# Nanobody variants against PqqD

The target is bacterial coenzyme PQQ synthesis protein D (PqqD): MKILKQLSKRKIVDDVILVPIGDTSLKLKGLITLNETGEFLWDRLPDAKDAAELADALAAEYEVDLKDALADVESFLSGLRELAII

The starting nanobody, numbered sequentially rather than by an antibody scheme, is: EVQLLESGGGEVQPGGSLRLSCAASGFTFSSYAMSWYRQAPGKQREWVSYISARGGTAYAESVKGRFTISRDNAKNTLYLQMSSLRAEDTAVYYCAKIMVGFTKHGFEILEPVWGQGTLVTVKP

Modelled complex:
């Protein structure tokens, strides 16, 4: 899936944040923090074909029901689409 | 009432240094991440630096290696040490308290609460 904004992930002491780079600093007013599942999905987002691939990966990694994983992935992607990040 | 009062701005020659301060009141300073932003004339406000409640730091690429963010929780004060200043660093610099604005699944969107700003002018 294609990431439409220039964001750089930074791991700092107790946070994982996405910081704007290049022209994104002019269009994105805030910073974004990722929790553990958010970071997992973010790292795989460029290489994933669709939500189903992400859900398969999430369910396998965290040993959760695929239906629940798909719901979590769809919610994550919906949030990113709302911000025009994807 | 949250108050953020920036100071330490002024005129400086290229290559010079300044230290900005931000006096914070009206909230538990040590519990919040803080940031510096800046706004050059005719441009939109842009992120400069971030410091977490526990002291983790991040910098915009344009200032990395030249600026240092720090905090003194005992004095409720945020700092920005600026060195190797350039003409493009000319801007009003804003202290910001970082609040959670929205929570989404997997991530949170952070929103700044602004001070009034302090002007830094780097003379050509």

The structures and binding effects described here are all computed predictions, not measurements.

Variant 1. Phe107Ser: predicted binding deteriorates sharply versus the parent, meaning the best design so far. In the binder's CDR3 loop, Phe107 nestles among target residues Ile32, Leu34, Phe76, Gly79, Leu80 and Leu83, where strand meets helix. With serine, no reliable complex emerges, probably because a small polar group cannot fill this hydrophobic site. We keep the starting design.

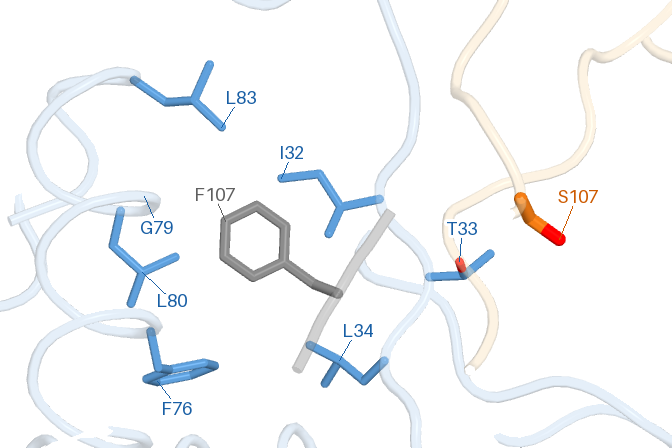
Phe107Ser is overlaid on the parent's pose near target Ile32, Leu34 and Phe76, with the old side chain gray, the new one orange and target residues blue. In every panel, a dashed line is a polar contact in that particular model; the description keeps to bonds found in a majority of the models.

Variant 2. The sequence containing His105Ser is predicted to bind far more loosely. His105, also in CDR3, rests against Asp72 and Ser75 on a target helix. The variant cannot be placed with confidence, so we can only infer that serine is too short to cover the same surface. Histidine stays.

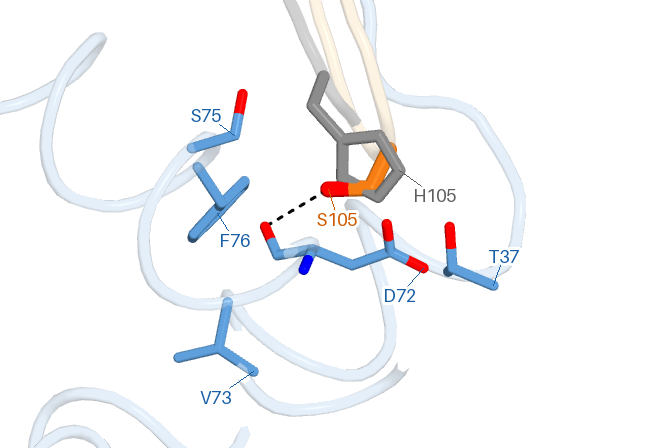
His105Ser is shown with target Asp72, Ser75 and Phe76.

Variant 3. Arg54Tyr with Gly106Asn leaves modelled affinity much lower. Arg54 in CDR2 forms a salt bridge with target Asp14, while Gly106 in CDR3 makes a backbone-to-backbone hydrogen bond with target Asn35. The variant has no dependable pose. Losing the charge could be responsible, as could crowding that backbone bond, and we take neither mutation forward.

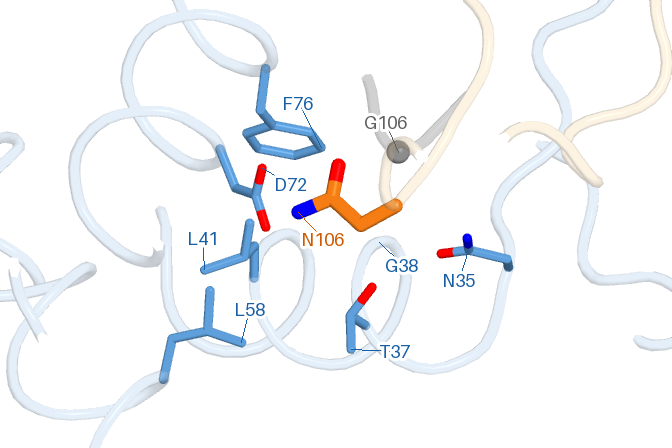
Gly106Asn is shown with target Asn35, Thr37, Gly38 and Phe76.

Variant 4. In the computed complex, Phe107Tyr is a strongly affinity-reducing change. It adds just a hydroxyl to the binder's ring, yet the binding mode becomes uncertain. The surroundings of Phe107, including target Leu34, Phe76 and Leu80, are nonpolar, so the likely cost is burying a hydroxyl without a suitable partner. The parent stands.

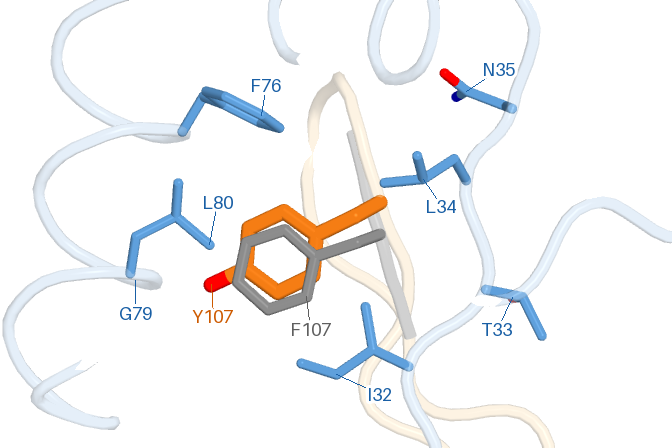
Phe107Tyr appears among target Ile32, Leu34, Phe76 and Leu80.

Variant 5. Taken together, His105Pro and Glu108Lys are expected to make binding less tight than the parent's. In the parent's CDR3, His105 meets target Asp72 and Ser75, and Glu108 pairs its backbone with target Thr33. Proline restricts the loop and lysine reverses a charge, but without a trustworthy structure we cannot say which matters. Both are dropped.

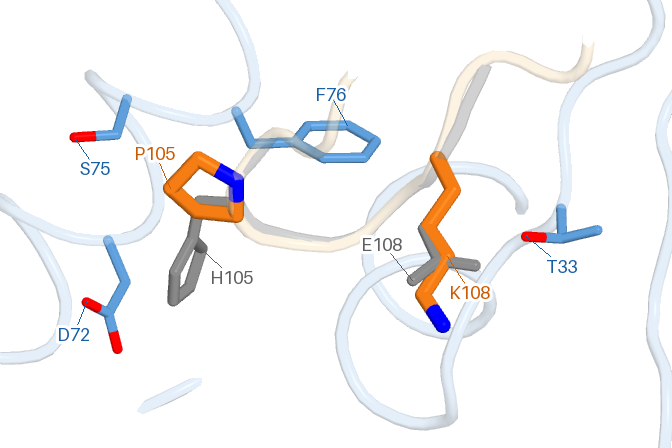
His105Pro and Glu108Lys appear with target Thr33, Asp72 and Ser75.

Variant 6. Ser52Lys with Arg54Tyr: predicted binding falls steeply versus the parent. In CDR2, Ser52 only grazes target Asp15, and Arg54 pairs with target Asp14. Lysine might seem suited to this acidic loop, but no convincing complex forms. Perhaps a positive charge at 52 cannot replace the one removed at 54. We keep neither mutation.

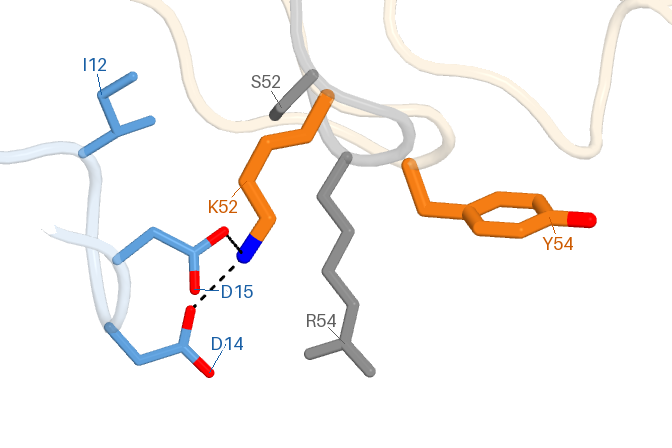
Ser52Lys and Arg54Tyr are shown beside target Ile12, Asp14 and Asp15.

Variant 7. The sequence containing Tyr50Thr and Phe107Met is modelled as binding much more loosely. Tyr50 in CDR2 lies against target Ile12, Ile17 and Leu31, while the binder's Phe107 fills its own hydrophobic site. Replacing both rings leaves the pose unresolved. Threonine is shorter and methionine more flexible, so either could pack less well, and the pair is set aside.

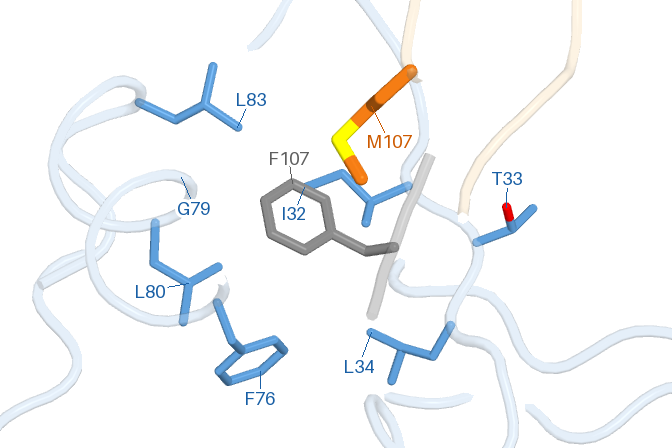
Phe107Met is overlaid on the parent's pose among target Ile32, Leu34, Phe76 and Leu83.

Variant 8. Gly56Val leaves predicted affinity far lower. Gly56 in CDR2 makes only glancing contact with target Ile12 and Val13, and valine yields no credible complex. That sparse contact does not explain the loss, though the loop may need glycine's small size or backbone freedom. Glycine stays.

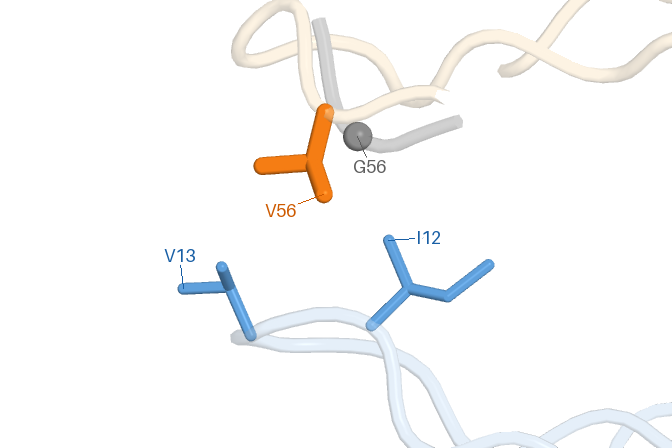
Gly56Val is shown beside target Ile12 and Val13.

Variant 9. For the modelled complex, Glu108Asp with Leu110Asn is a strongly affinity-reducing change. The binder's Glu108 and Leu110 pair their backbones with target Thr33 and Leu31 respectively, and the leucine side chain leans on both. The variant has no settled pose. Aspartate and asparagine tend to suit strands poorly, and asparagine also gives up hydrophobic surface, so this pairing may suffer. Neither is kept.

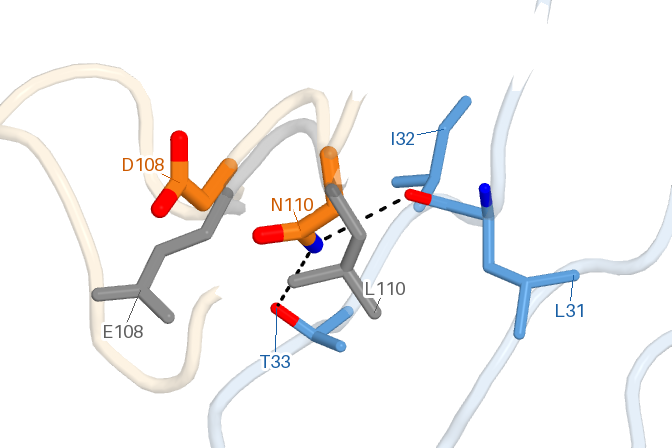
Glu108Asp and Leu110Asn appear with target Leu31, Ile32 and Thr33.

Variant 10. As a pair, Ser35Arg and Gly106Ile are expected to make binding far less tight. Ser35 in CDR1 just brushes target Leu31, and the binder's Gly106 hydrogen-bonds to the backbone of target Asn35. Both small residues become bulky, and the binder can no longer be reliably positioned. Crowding at either site is plausible, and we stay with the parent.

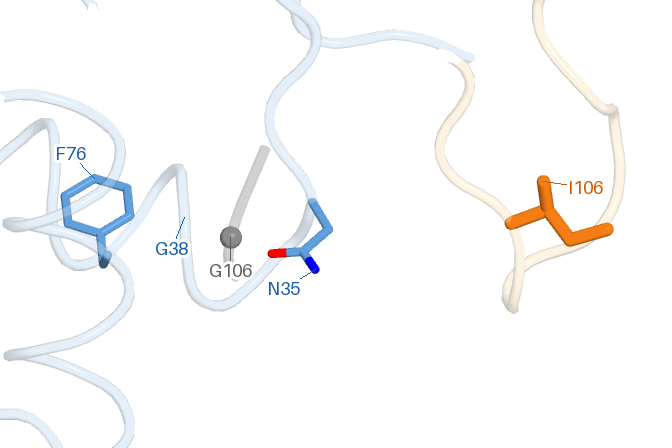
Gly106Ile is overlaid on the parent's pose near target Asn35, Gly38 and Phe76.

Variant 11. Gly56Tyr: computed binding deteriorates greatly versus the parent. The binder's glycine lightly touches target Ile12 and Val13, whereas tyrosine gives no well-defined complex. A branched side chain and an aromatic one have now each failed here alone, which suggests that this spot in CDR2 needs to stay small or flexible. We retain glycine.

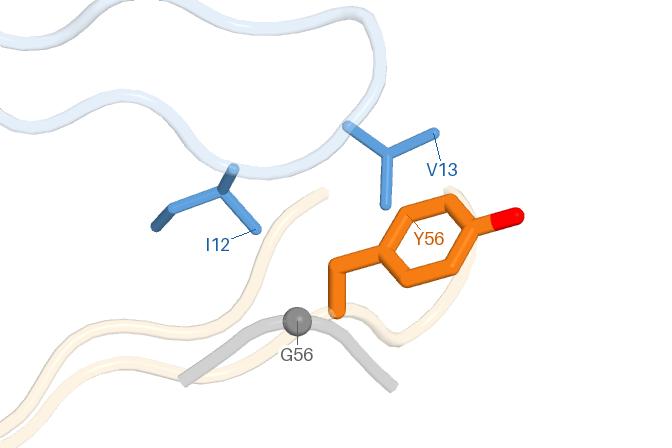
Gly56Tyr is shown beside target Ile12 and Val13.

Variant 12. The sequence containing Tyr50Ile and Lys104Tyr is predicted to bind more tightly. In CDR3, Lys104 touches target Gly79 and forms a salt bridge with Glu82. Tyr104 lies against both and hydrogen-bonds to Glu82. In CDR2, Ile50 only skims target Ile12, Ile17 and Leu31, where tyrosine packs well. The binder also loses Trp47's contact with target Pro20 and Glu61's salt bridge to target Arg10. A ring against the helix may outweigh these losses, although neither mutation is tested alone. This variant becomes the parent.

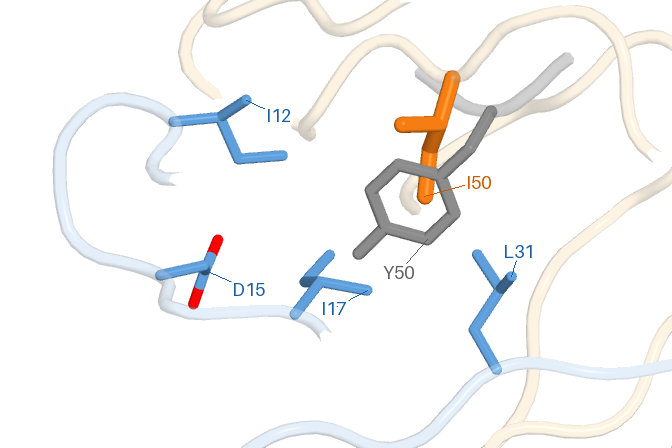
Tyr50Ile appears with target Ile12, Asp15, Ile17 and Leu31.

Variant 13. Phe107Trp leaves modelled affinity lower than the new parent's. Tryptophan keeps most of phenylalanine's contacts and hydrogen-bonds to the backbone of target Ser75 and Phe76, but it loses Leu34 and the binder shifts. Binder Tyr37 gains a hydrogen bond to the backbone of target Leu31, and Trp47 and Ile50 settle against target Arg10 and Ile17. Meanwhile, binder Tyr104 loses target Gly79 and its bond to Glu82, and His105 leaves target Asp72. The larger ring seems to displace its neighbours along the helix, so phenylalanine stays.

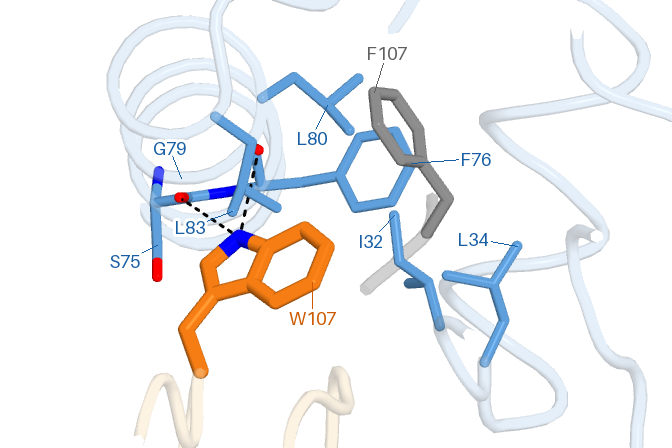
Phe107Trp is shown with the parent overlaid on the new pose, near target Leu34, Ser75 and Phe76.

Variant 14. In the predicted complex, Gly55Ile with Gly56Trp is a heavily affinity-reducing change. In CDR2, Gly55 has no consistent target contact, and Gly56 scarcely reaches target Ile12 and Val13. The variant finds no clear binding mode. This fits a preference for glycine at 56, though position 55 may contribute. Both glycines remain.

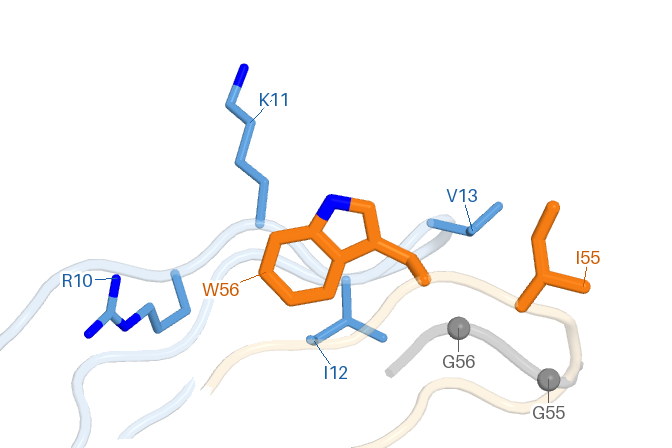
Gly55Ile and Gly56Trp appear with target Arg10, Lys11, Ile12 and Val13.

Variant 15. Taken together, Phe107Tyr and Glu111Asp are expected to weaken binding greatly. Glu111 in CDR3 has no stable partner on the target, whereas Phe107 occupies the hydrophobic site around target Leu34 and Phe76. The complex again becomes uncertain. Given variant 4, the tyrosine could account for this by itself, leaving the aspartate's effect unknown. Neither is kept.

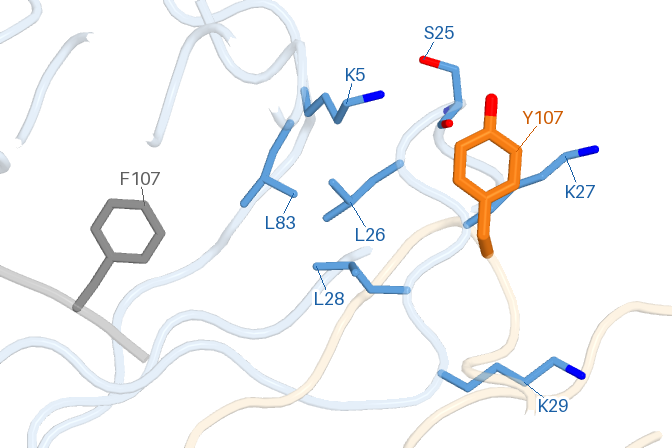
Phe107Tyr is overlaid on the parent's pose, with target Lys5, Ser25 through Lys29, and Leu83 drawn.

Variant 16. Leu110Ile: predicted binding drops far below the parent's. Leu110 in CDR3 bonds to the backbone of target Leu31 and fits against Leu31 and Thr33. Isoleucine is equally large and also hydrophobic, yet gives no reliable pose. Shape is the likely issue, since branching closer to the backbone may spoil the fit. Leucine stays.

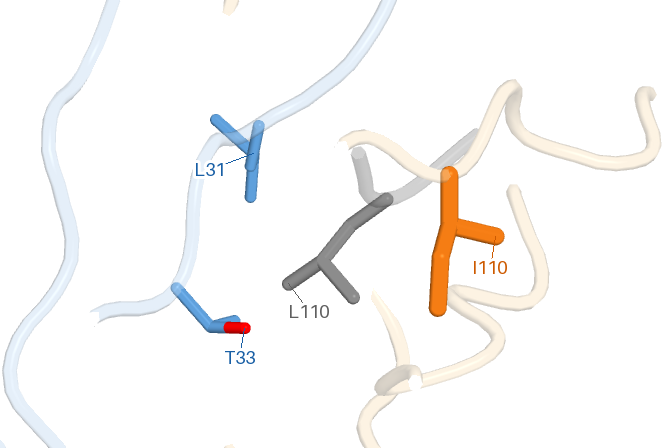
Leu110Ile is shown with target Leu31 and Thr33.

Variant 17. The sequence containing Ile109Tyr is computed to bind more tightly. Ile109 in CDR3 contacts target Ile32 and Leu83. Tyrosine gives up Ile32, keeps Leu83 and reaches target loop residues Leu28 and Gly30, hydrogen-bonding to the backbone of Gly30. The salt bridge from binder Glu61 to target Arg10 also returns. A longer side chain offering both a ring and a polar group seems to suit this site, and we carry it forward in the new parent.

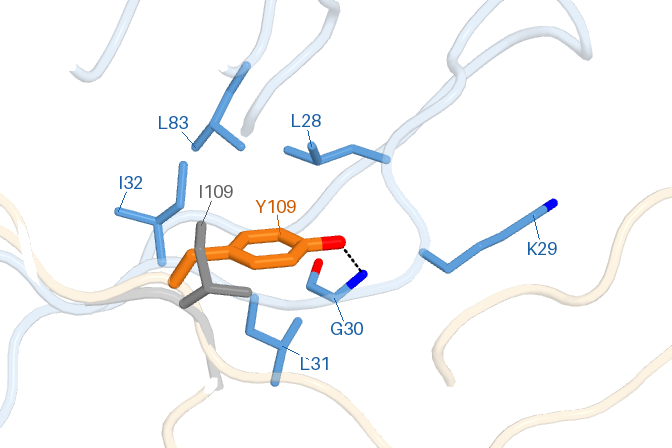
Ile109Tyr appears with target Leu28, Gly30, Ile32 and Leu83.

Variant 18. Ile50Tyr with Ser52Glu leaves predicted affinity higher. Both CDR2 positions make only faint contacts in the parent. The restored Tyr50 presses against target Ile12, Ile17 and Leu31 and hydrogen-bonds to Asp15. The binder's Glu52 lies along target Ile12 through Asp15 and bonds to the backbone of Asp14 and Asp15. These gains apparently outweigh repulsion from the two aspartates, along with the loss of binder Tyr37's bond to the backbone of target Lys29 and Glu61's bridge to target Arg10. We cannot divide the credit, and both mutations enter the parent.

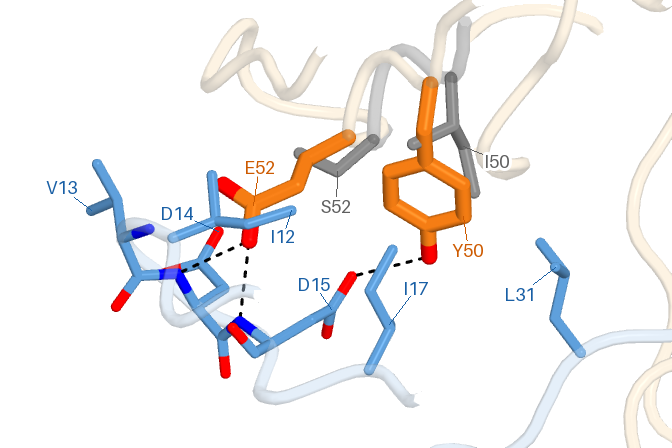
Ile50Tyr and Ser52Glu are shown with target Ile12, Asp14, Asp15, Ile17 and Leu31.

Variant 19. For the modelled complex, Glu52Trp with Tyr109Leu is a strongly affinity-reducing change. In the parent, Glu52 bonds to the backbone of target Asp14 and Asp15, and Tyr109 to that of target Gly30. Tryptophan lacks the carboxylate and leucine the hydroxyl, so either could undo a hold on a target loop. No dependable structure emerges to tell us which, and we keep the parent.

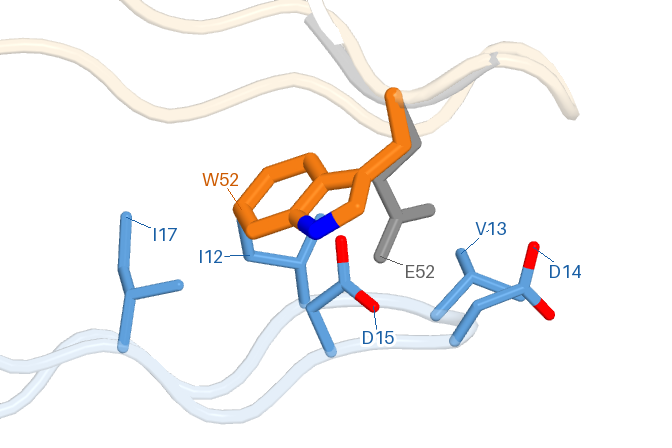
Glu52Trp is overlaid on the parent's pose beside target Ile12, Val13, Asp14 and Asp15.

The best design overall is variant 18: EVQLLESGGGEVQPGGSLRLSCAASGFTFSSYAMSWYRQAPGKQREWVSYIEARGGTAYAESVKGRFTISRDNAKNTLYLQMSSLRAEDTAVYYCAKIMVGFTYHGFEYLEPVWGQGTLVTVKP

It differs from the start by Ser52Glu, Lys104Tyr and Ile109Tyr, with position 50 back at tyrosine. Its interface is modelled with confidence, and it is predicted to bind far better than the starting nanobody.

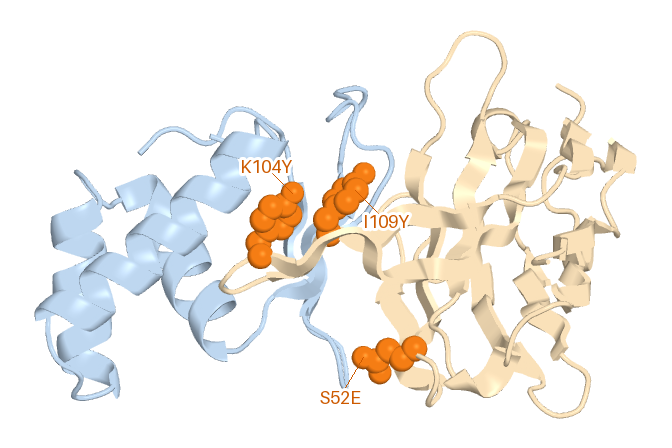
The whole final complex shows the target in pale blue and the binder in pale orange, with the side chains that differ from the start as orange spheres.

So what does PqqD want from a binder? The predictions favor a CDR3 whose backbone, at Gly106, Glu108 and Leu110, pairs with target Asn35, Thr33 and Leu31, while Phe107 fills the hydrophobic site between strand and helix. Around that core they favor rings with polar groups: Tyr104 and His105 along the target helix, and Tyr109 reaching the loop at target Gly30.

In CDR2, the favored design combines Tyr50 on target Ile12, Ile17 and Leu31 with Glu52 bonding to the backbone of the acidic loop, and retains Arg54 opposite target Asp14. Charge alone is therefore a poor guide at that loop. Framework Trp47 adds contact with target Val19 and Leu31, and binder Ala58 and Tyr59 engage target Arg10.

The clearest warnings come from single mutations. The predictions disfavor serine, tyrosine or tryptophan in place of binder Phe107, shortening His105 to serine, swapping Leu110 for isoleucine, and adding bulk at Gly56. Gly106 also looks worth preserving, although it changes only alongside other mutations. Overall, they favor keeping the shape of the core and the glycines at 56 and 106, while nearby side chains add packing and hydrogen bonds together.